The target is a bacterial YlxR domain-containing protein.

Target sequence: MAEVTNKSRPRHVPQRTCVACRRTTVKRDLVRIVRTPEGTVEIDASGKKSGRGAYLCRAQQCWQSALKKERLDYALKTKLTPAEKEALLQYAHSLPAQSEEG

Starting antibody Fv, numbered sequentially along each chain: VH: QVQLVQSGAEVKKPGSSVKVSCKASGGDFRYSDIGWVRQAPGQGLEWVGSVIPFDDTTNYARKFQGRVTITADKSSNIAYMELTSLRFEDTAVYYCARGLGPGGLGAVDSDDEDEYVWGQGTTVTVSS VL: QSALTQPPSASGSPGQSVTISCTGTYNNIGRFDDVSWYQQHAGKVPKLMIFEVSKRPSGVPDRFSGSKSGNTASLTVSGLQAEDEADYYCSSLDILLLTLVFGGGTKLTVL

All structures and all gains or losses in binding are computed predictions, unconfirmed by experiment.

## Variant 1: VH G103

VH G103→P, in CDR-H3, lowers predicted affinity relative to the starting design. The glycine only grazes target Y74, and proline finds no lasting contact. So little is lost directly that the cost may lie in proline's constraint on the loop backbone. The starting design remains the running best.

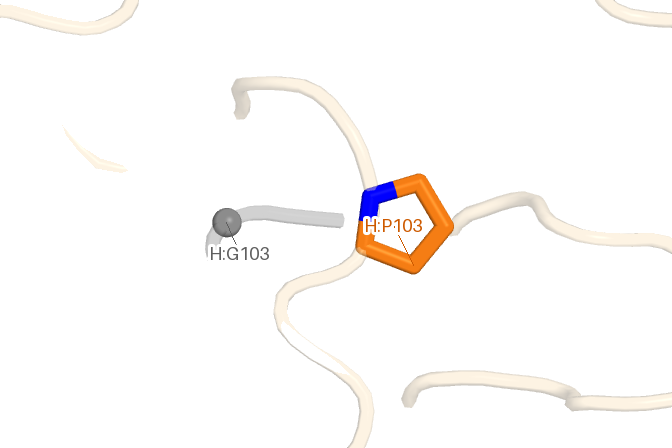
VH G103→P, with the old binder overlaid on the new pose, the old residue gray and the new orange; target residues, blue in close-ups, are too distant to appear. Only one of the repeated predictions is pictured each time, with dashes for its possible hydrogen bonds; the text goes by what most predictions agree on, which may be fewer bonds.

## Variant 2: VH I52, D55 and G104

With VH I52→V and D55→F in CDR-H2 and VH G104→L in CDR-H3, the modelled interface improves. V52 keeps the packing against target Y74, and F55 joins it where aspartate had no stable partner. L104 rests on target Y74 and A75, whereas glycine only skimmed the surface.

Covering this helical patch with hydrophobic side chains plausibly outweighs the losses: VH D33 and F54 stop packing against target Y74, and D33 gives up its salt bridge to target K77. No substitution can be credited alone, and all three are carried forward.

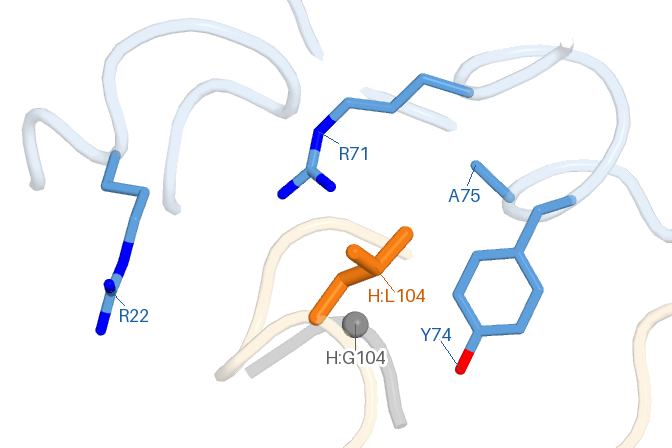
VH G104→L with target R22, R71, Y74 and A75.

## Variant 3: VH F54 and L105, VL F32

Combining VH F54→Y, VH L105→Q and VL F32→S comes out far behind the running best in the prediction. Y54 adds a hydrogen bond to target E70, but VH R30 and Y31 lose their polar contacts with that glutamate. Q105 lacks leucine's backbone hydrogen bond to target T17, and serine in CDR-L1 loses phenylalanine's packing against target T24. Any of these losses could contribute.

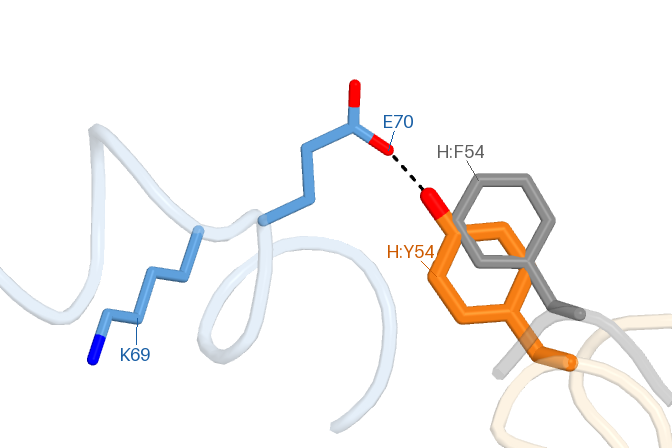
VH F54→Y beside target K69 and E70.

## Variant 4: VH V52, L104 and A107

VH V52→I, L104→G and A107→S make the design far less likely to bind, by the model. Previously V52 and L104 covered target Y74, while A107 nestled against target T17 and V19 and paired its backbone with target Y55. The variant cannot be placed reliably on the target, so lost hydrophobic packing is only a possible explanation.

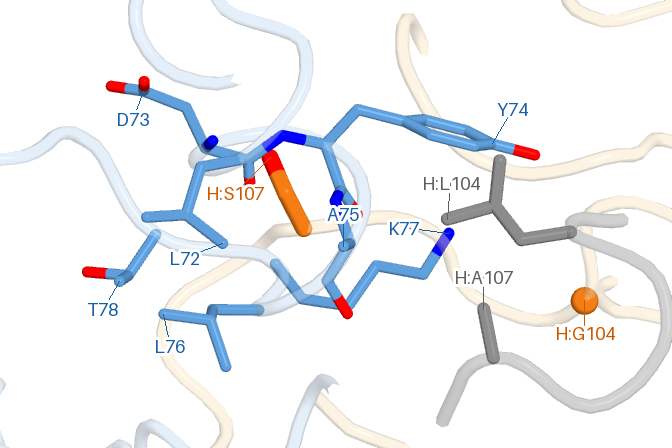
VH A107→S and L104→G, overlaid on the earlier pose, with target L72 through T78.

## Variant 5: VH F54, L105 and G106

The variant carrying VH F54→I, L105→D and G106→T ranks far lower. In the running best, F54 lies against target E70, and the backbones of L105 and G106 hydrogen-bond to target T17. A branched threonine might disturb that backbone pairing, but no dependable complex emerges to show which substitution matters.

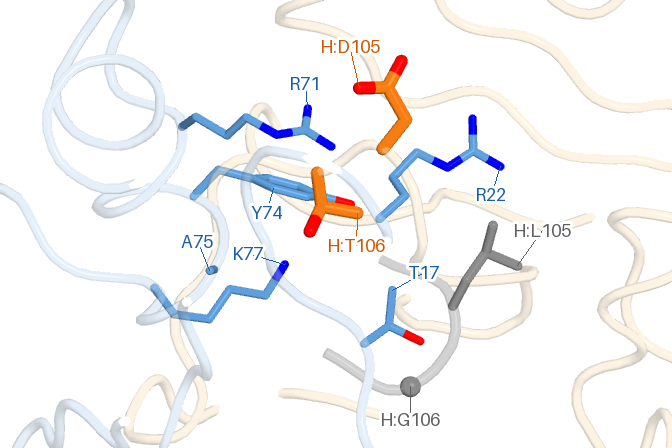
VH L105→D and G106→T, overlaid on the earlier pose, near target T17, R22 and Y74.

## Variant 6: VH D109

Predicted affinity is far lower with VH D109→N alone. This CDR-H3 aspartate forms salt bridges with target R16 and R32 and hydrogen bonds with target G53 and Y55. With asparagine, the binding arrangement becomes uncertain. Because the two side chains are similar in size, the carboxylate's charge and hydrogen-bond acceptors are probably what this basic site needs.

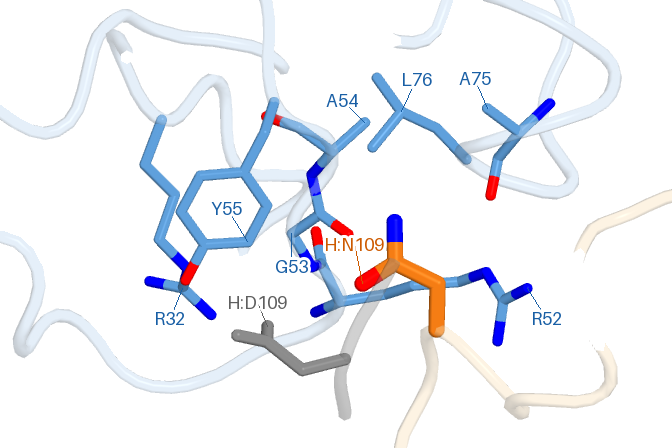
VH D109→N, overlaid on the earlier pose, near target R32, R52, G53 and Y55.

## Variant 7: VH G103

VH G103→D comes out ahead in the prediction. Where glycine brushed target Y74, the backbone of D103 hydrogen-bonds to target R22. VH F55 gains packing with target R71 and VL F32 with target Q15, although VH D109 loses its salt bridge to target R16 and VH D111 its hydrogen bond to target S50.

Aspartate may suit the nearby arginines while leaving the backbone freer than proline does. This variant becomes the running best.

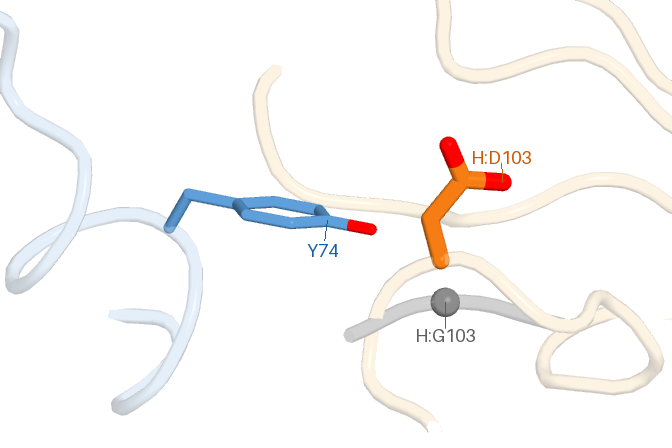
VH G103→D next to target Y74.

## Variant 8: VH A107

The modelled interface deteriorates sharply with VH A107→L. Alanine touched target T17, and leucine also reaches target V19 and R22, but the backbone pairing with target Y55 disappears. VH D103 loses its bond to target R22, and VH V108 its packing with target A54. The larger side chain seems to push the loop out of position.

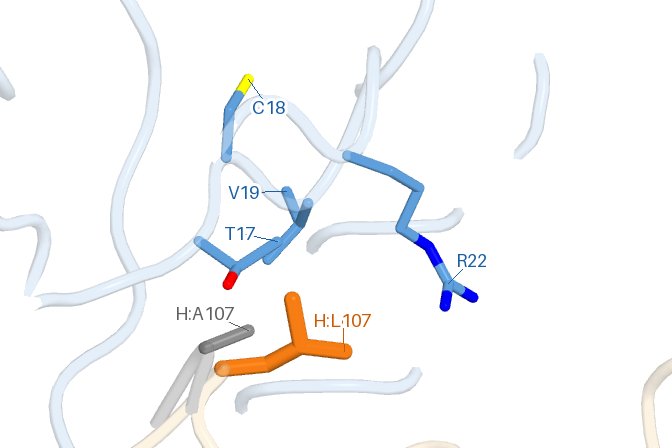
VH A107→L with target T17, C18, V19 and R22.

## Variant 9: VH L104

VH L104→R ranks far below the running best. Leucine covered target Y74 and A75. Arginine keeps contact with Y74 and hydrogen-bonds to its backbone, but brings positive charge close to target R52 and K77. Repulsion is a likely cause, and the same VH D103 and V108 contacts vanish as in variant 8.

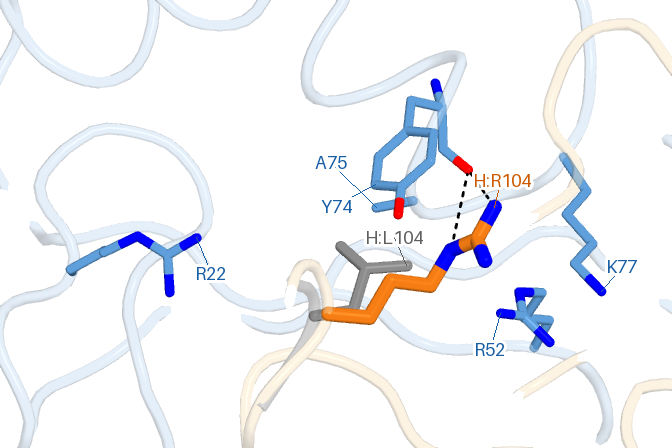
VH L104→R among target R22, R52, Y74, A75 and K77.

## Variant 10: VH S32 and L105, VL Y26

Predicted affinity is higher with VH S32→A, VH L105→I and VL Y26→F. I105 restores the backbone hydrogen bond to target T17, which L105 by now only grazes, and VH D103 gains packing with target Y74. A32, like serine, hardly meets target K77, while F26 trades packing against target H12 for a faint contact with target Q15.

A better-seated CDR-H3 could explain the gain, though no substitution is isolated. All three join the running best.

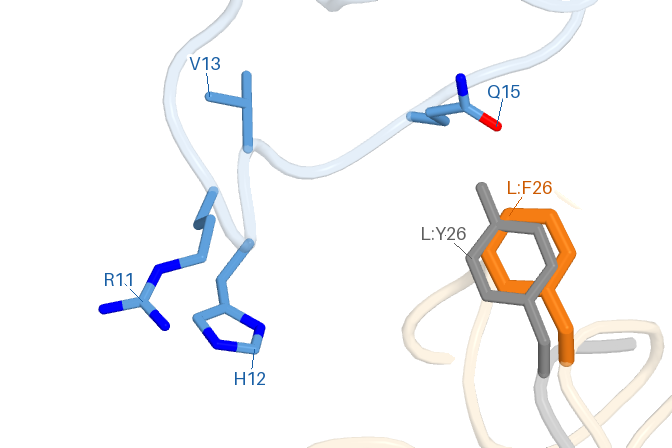
VL Y26→F with target R11, H12, V13 and Q15.

## Variant 11: VH V52, D103 and I105

Together, VH V52→I, D103→G and I105→W come out behind in the prediction. I52 still meets target Y74, and W105 keeps the bond to target T17 while leaning on target R22. In the running best, however, D103 now forms salt bridges with target R22 and R71 and a hydrogen bond to Y74. Glycine loses these, a plausible but unisolated cause.

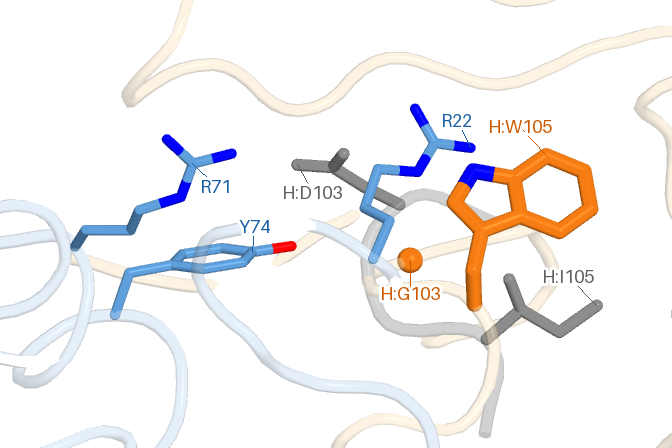
VH D103→G and I105→W with target R22, R71 and Y74.

## Variant 12: VH A32 and A107, VL F32

By the model, binding is far less likely after VH A32→Y, VH A107→T and VL F32→S. VH Y32 gains packing with target K77, and T107 retains the backbone pairing with target Y55. VL S32 abandons phenylalanine's contacts with target Q15, R16, T17 and T24, and VH Y31 loses its hydrogen bond to target E70. The serine, shared with variant 3, is a suspect but is never tested alone.

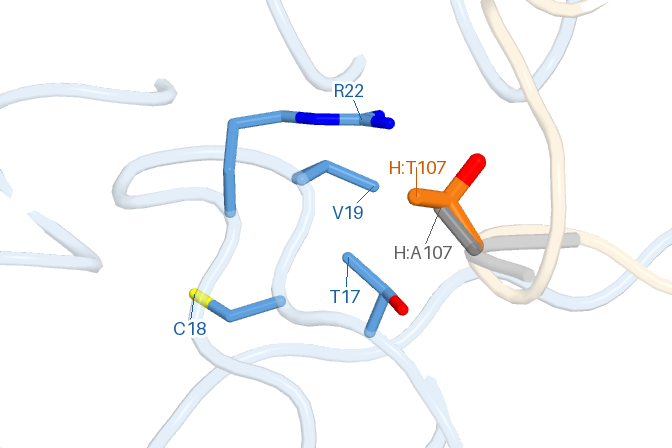
VH A107→T with target T17, C18, V19 and R22.

## Variant 13: VL F26

VL F26→L leaves predicted affinity about the same. Phenylalanine only skims target Q15 and leucine has no persistent contact, suggesting that this CDR-L1 position is peripheral. The running best keeps F26.

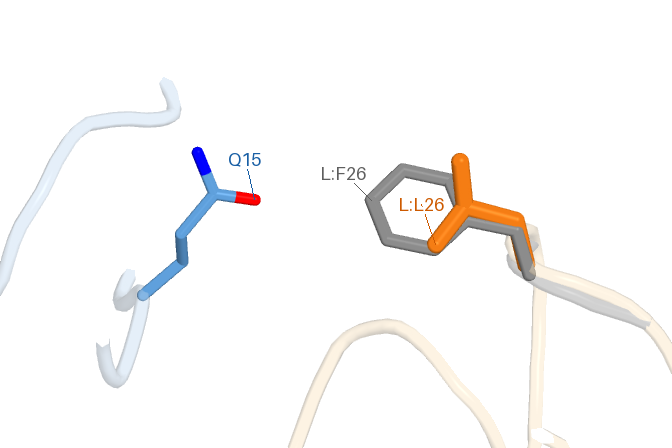
VL F26→L near target Q15.

## Variant 14: VH Y31 and D33, VL F32

With VH Y31→H, VH D33→E and VL F32→P, the modelled interface deteriorates. In CDR-H1, Y31 hydrogen-bonds to target E70 and spreads over target D73, Y74 and K77 through K79, whereas histidine keeps only Y74. E33 is as marginal as the aspartate it replaces, and VL P32 retains only target T24. Reduced aromatic coverage on either chain could account for the decline.

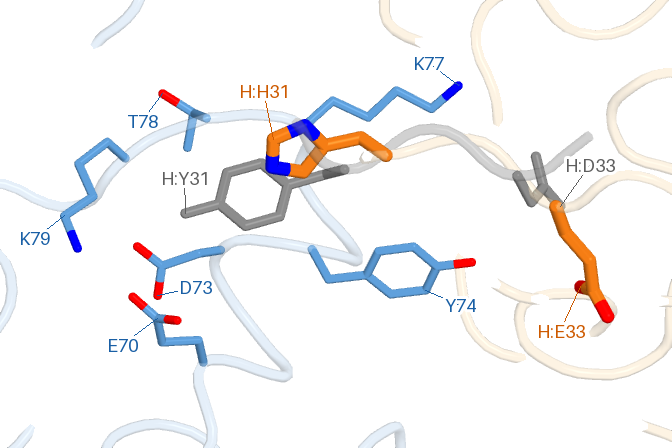
VH Y31→H and D33→E with target E70, D73, Y74 and K77 through K79.

## Variant 15: VL F32

VL F32→R falls far behind in the prediction. Arginine preserves packing with target Q15 and T24 and hydrogen-bonds to target T17, but sits near positively charged target R22. VH I105 and G106 lose their backbone bonds to T17, and VH A107 leaves target V19. Both repulsion and competition with CDR-H3 for T17 may be involved.

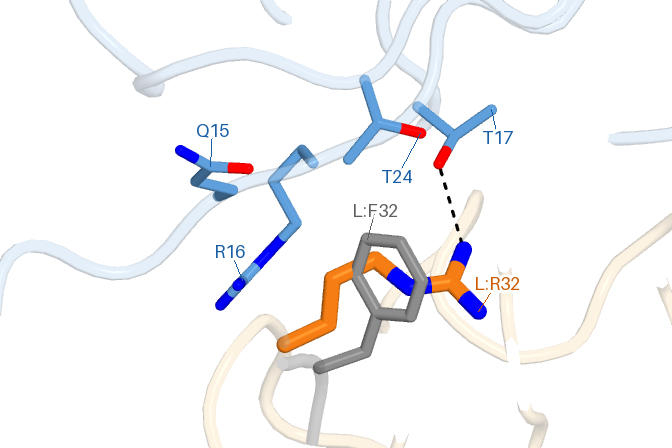
VL F32→R with target Q15, R16, T17 and T24.

## The overall best design

Variant 10 is the overall best, with far higher predicted affinity than the start and a confidently modelled interface. It carries VH S32→A, I52→V, D55→F, G103→D, G104→L and L105→I, plus VL Y26→F.

Final sequence: VH: QVQLVQSGAEVKKPGSSVKVSCKASGGDFRYADIGWVRQAPGQGLEWVGSVVPFFDTTNYARKFQGRVTITADKSSNIAYMELTSLRFEDTAVYYCARGLGPDLIGAVDSDDEDEYVWGQGTTVTVSS VL: QSALTQPPSASGSPGQSVTISCTGTFNNIGRFDDVSWYQQHAGKVPKLMIFEVSKRPSGVPDRFSGSKSGNTASLTVSGLQAEDEADYYCSSLDILLLTLVFGGGTKLTVL

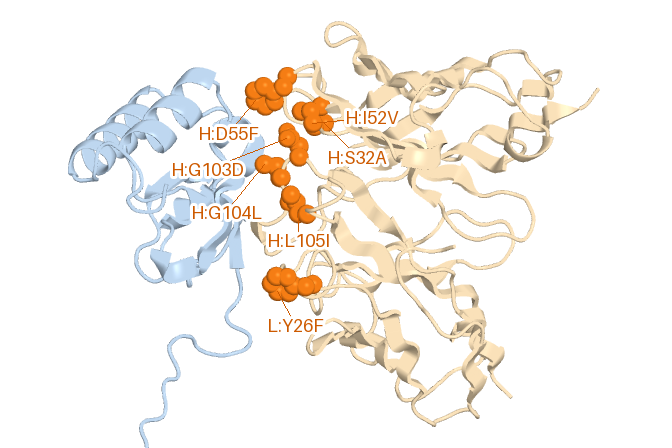
The final complex, with the target pale blue, the binder pale orange and side chains changed from the start as orange spheres.

## What this target wants

The predictions favor a CDR-H3 whose backbone, from VH I105 to D111, hydrogen-bonds to target T17, Y55, G53 and G51, with small residues retained at VH G106 and A107. They favor aspartate at VH 109, facing target R32, and at VH 103, facing target R22 and R71. Single substitutions support both acids.

Around target Y74, the preferred design has hydrophobic VH V52, F55 and L104, a gain seen only as a group. Aromatic VH Y31 and VL F32 appear worth keeping for their broad packing, while VL 26 tolerates either phenylalanine or leucine.

The predictions argue against arginine at VH 104 or VL 32, proline at VH 103, bulk at VH 107 and neutralizing VH D109. On this basic surface, extra side-chain contacts do not appear to repay disrupting the backbone hydrogen bonds of CDR-H3.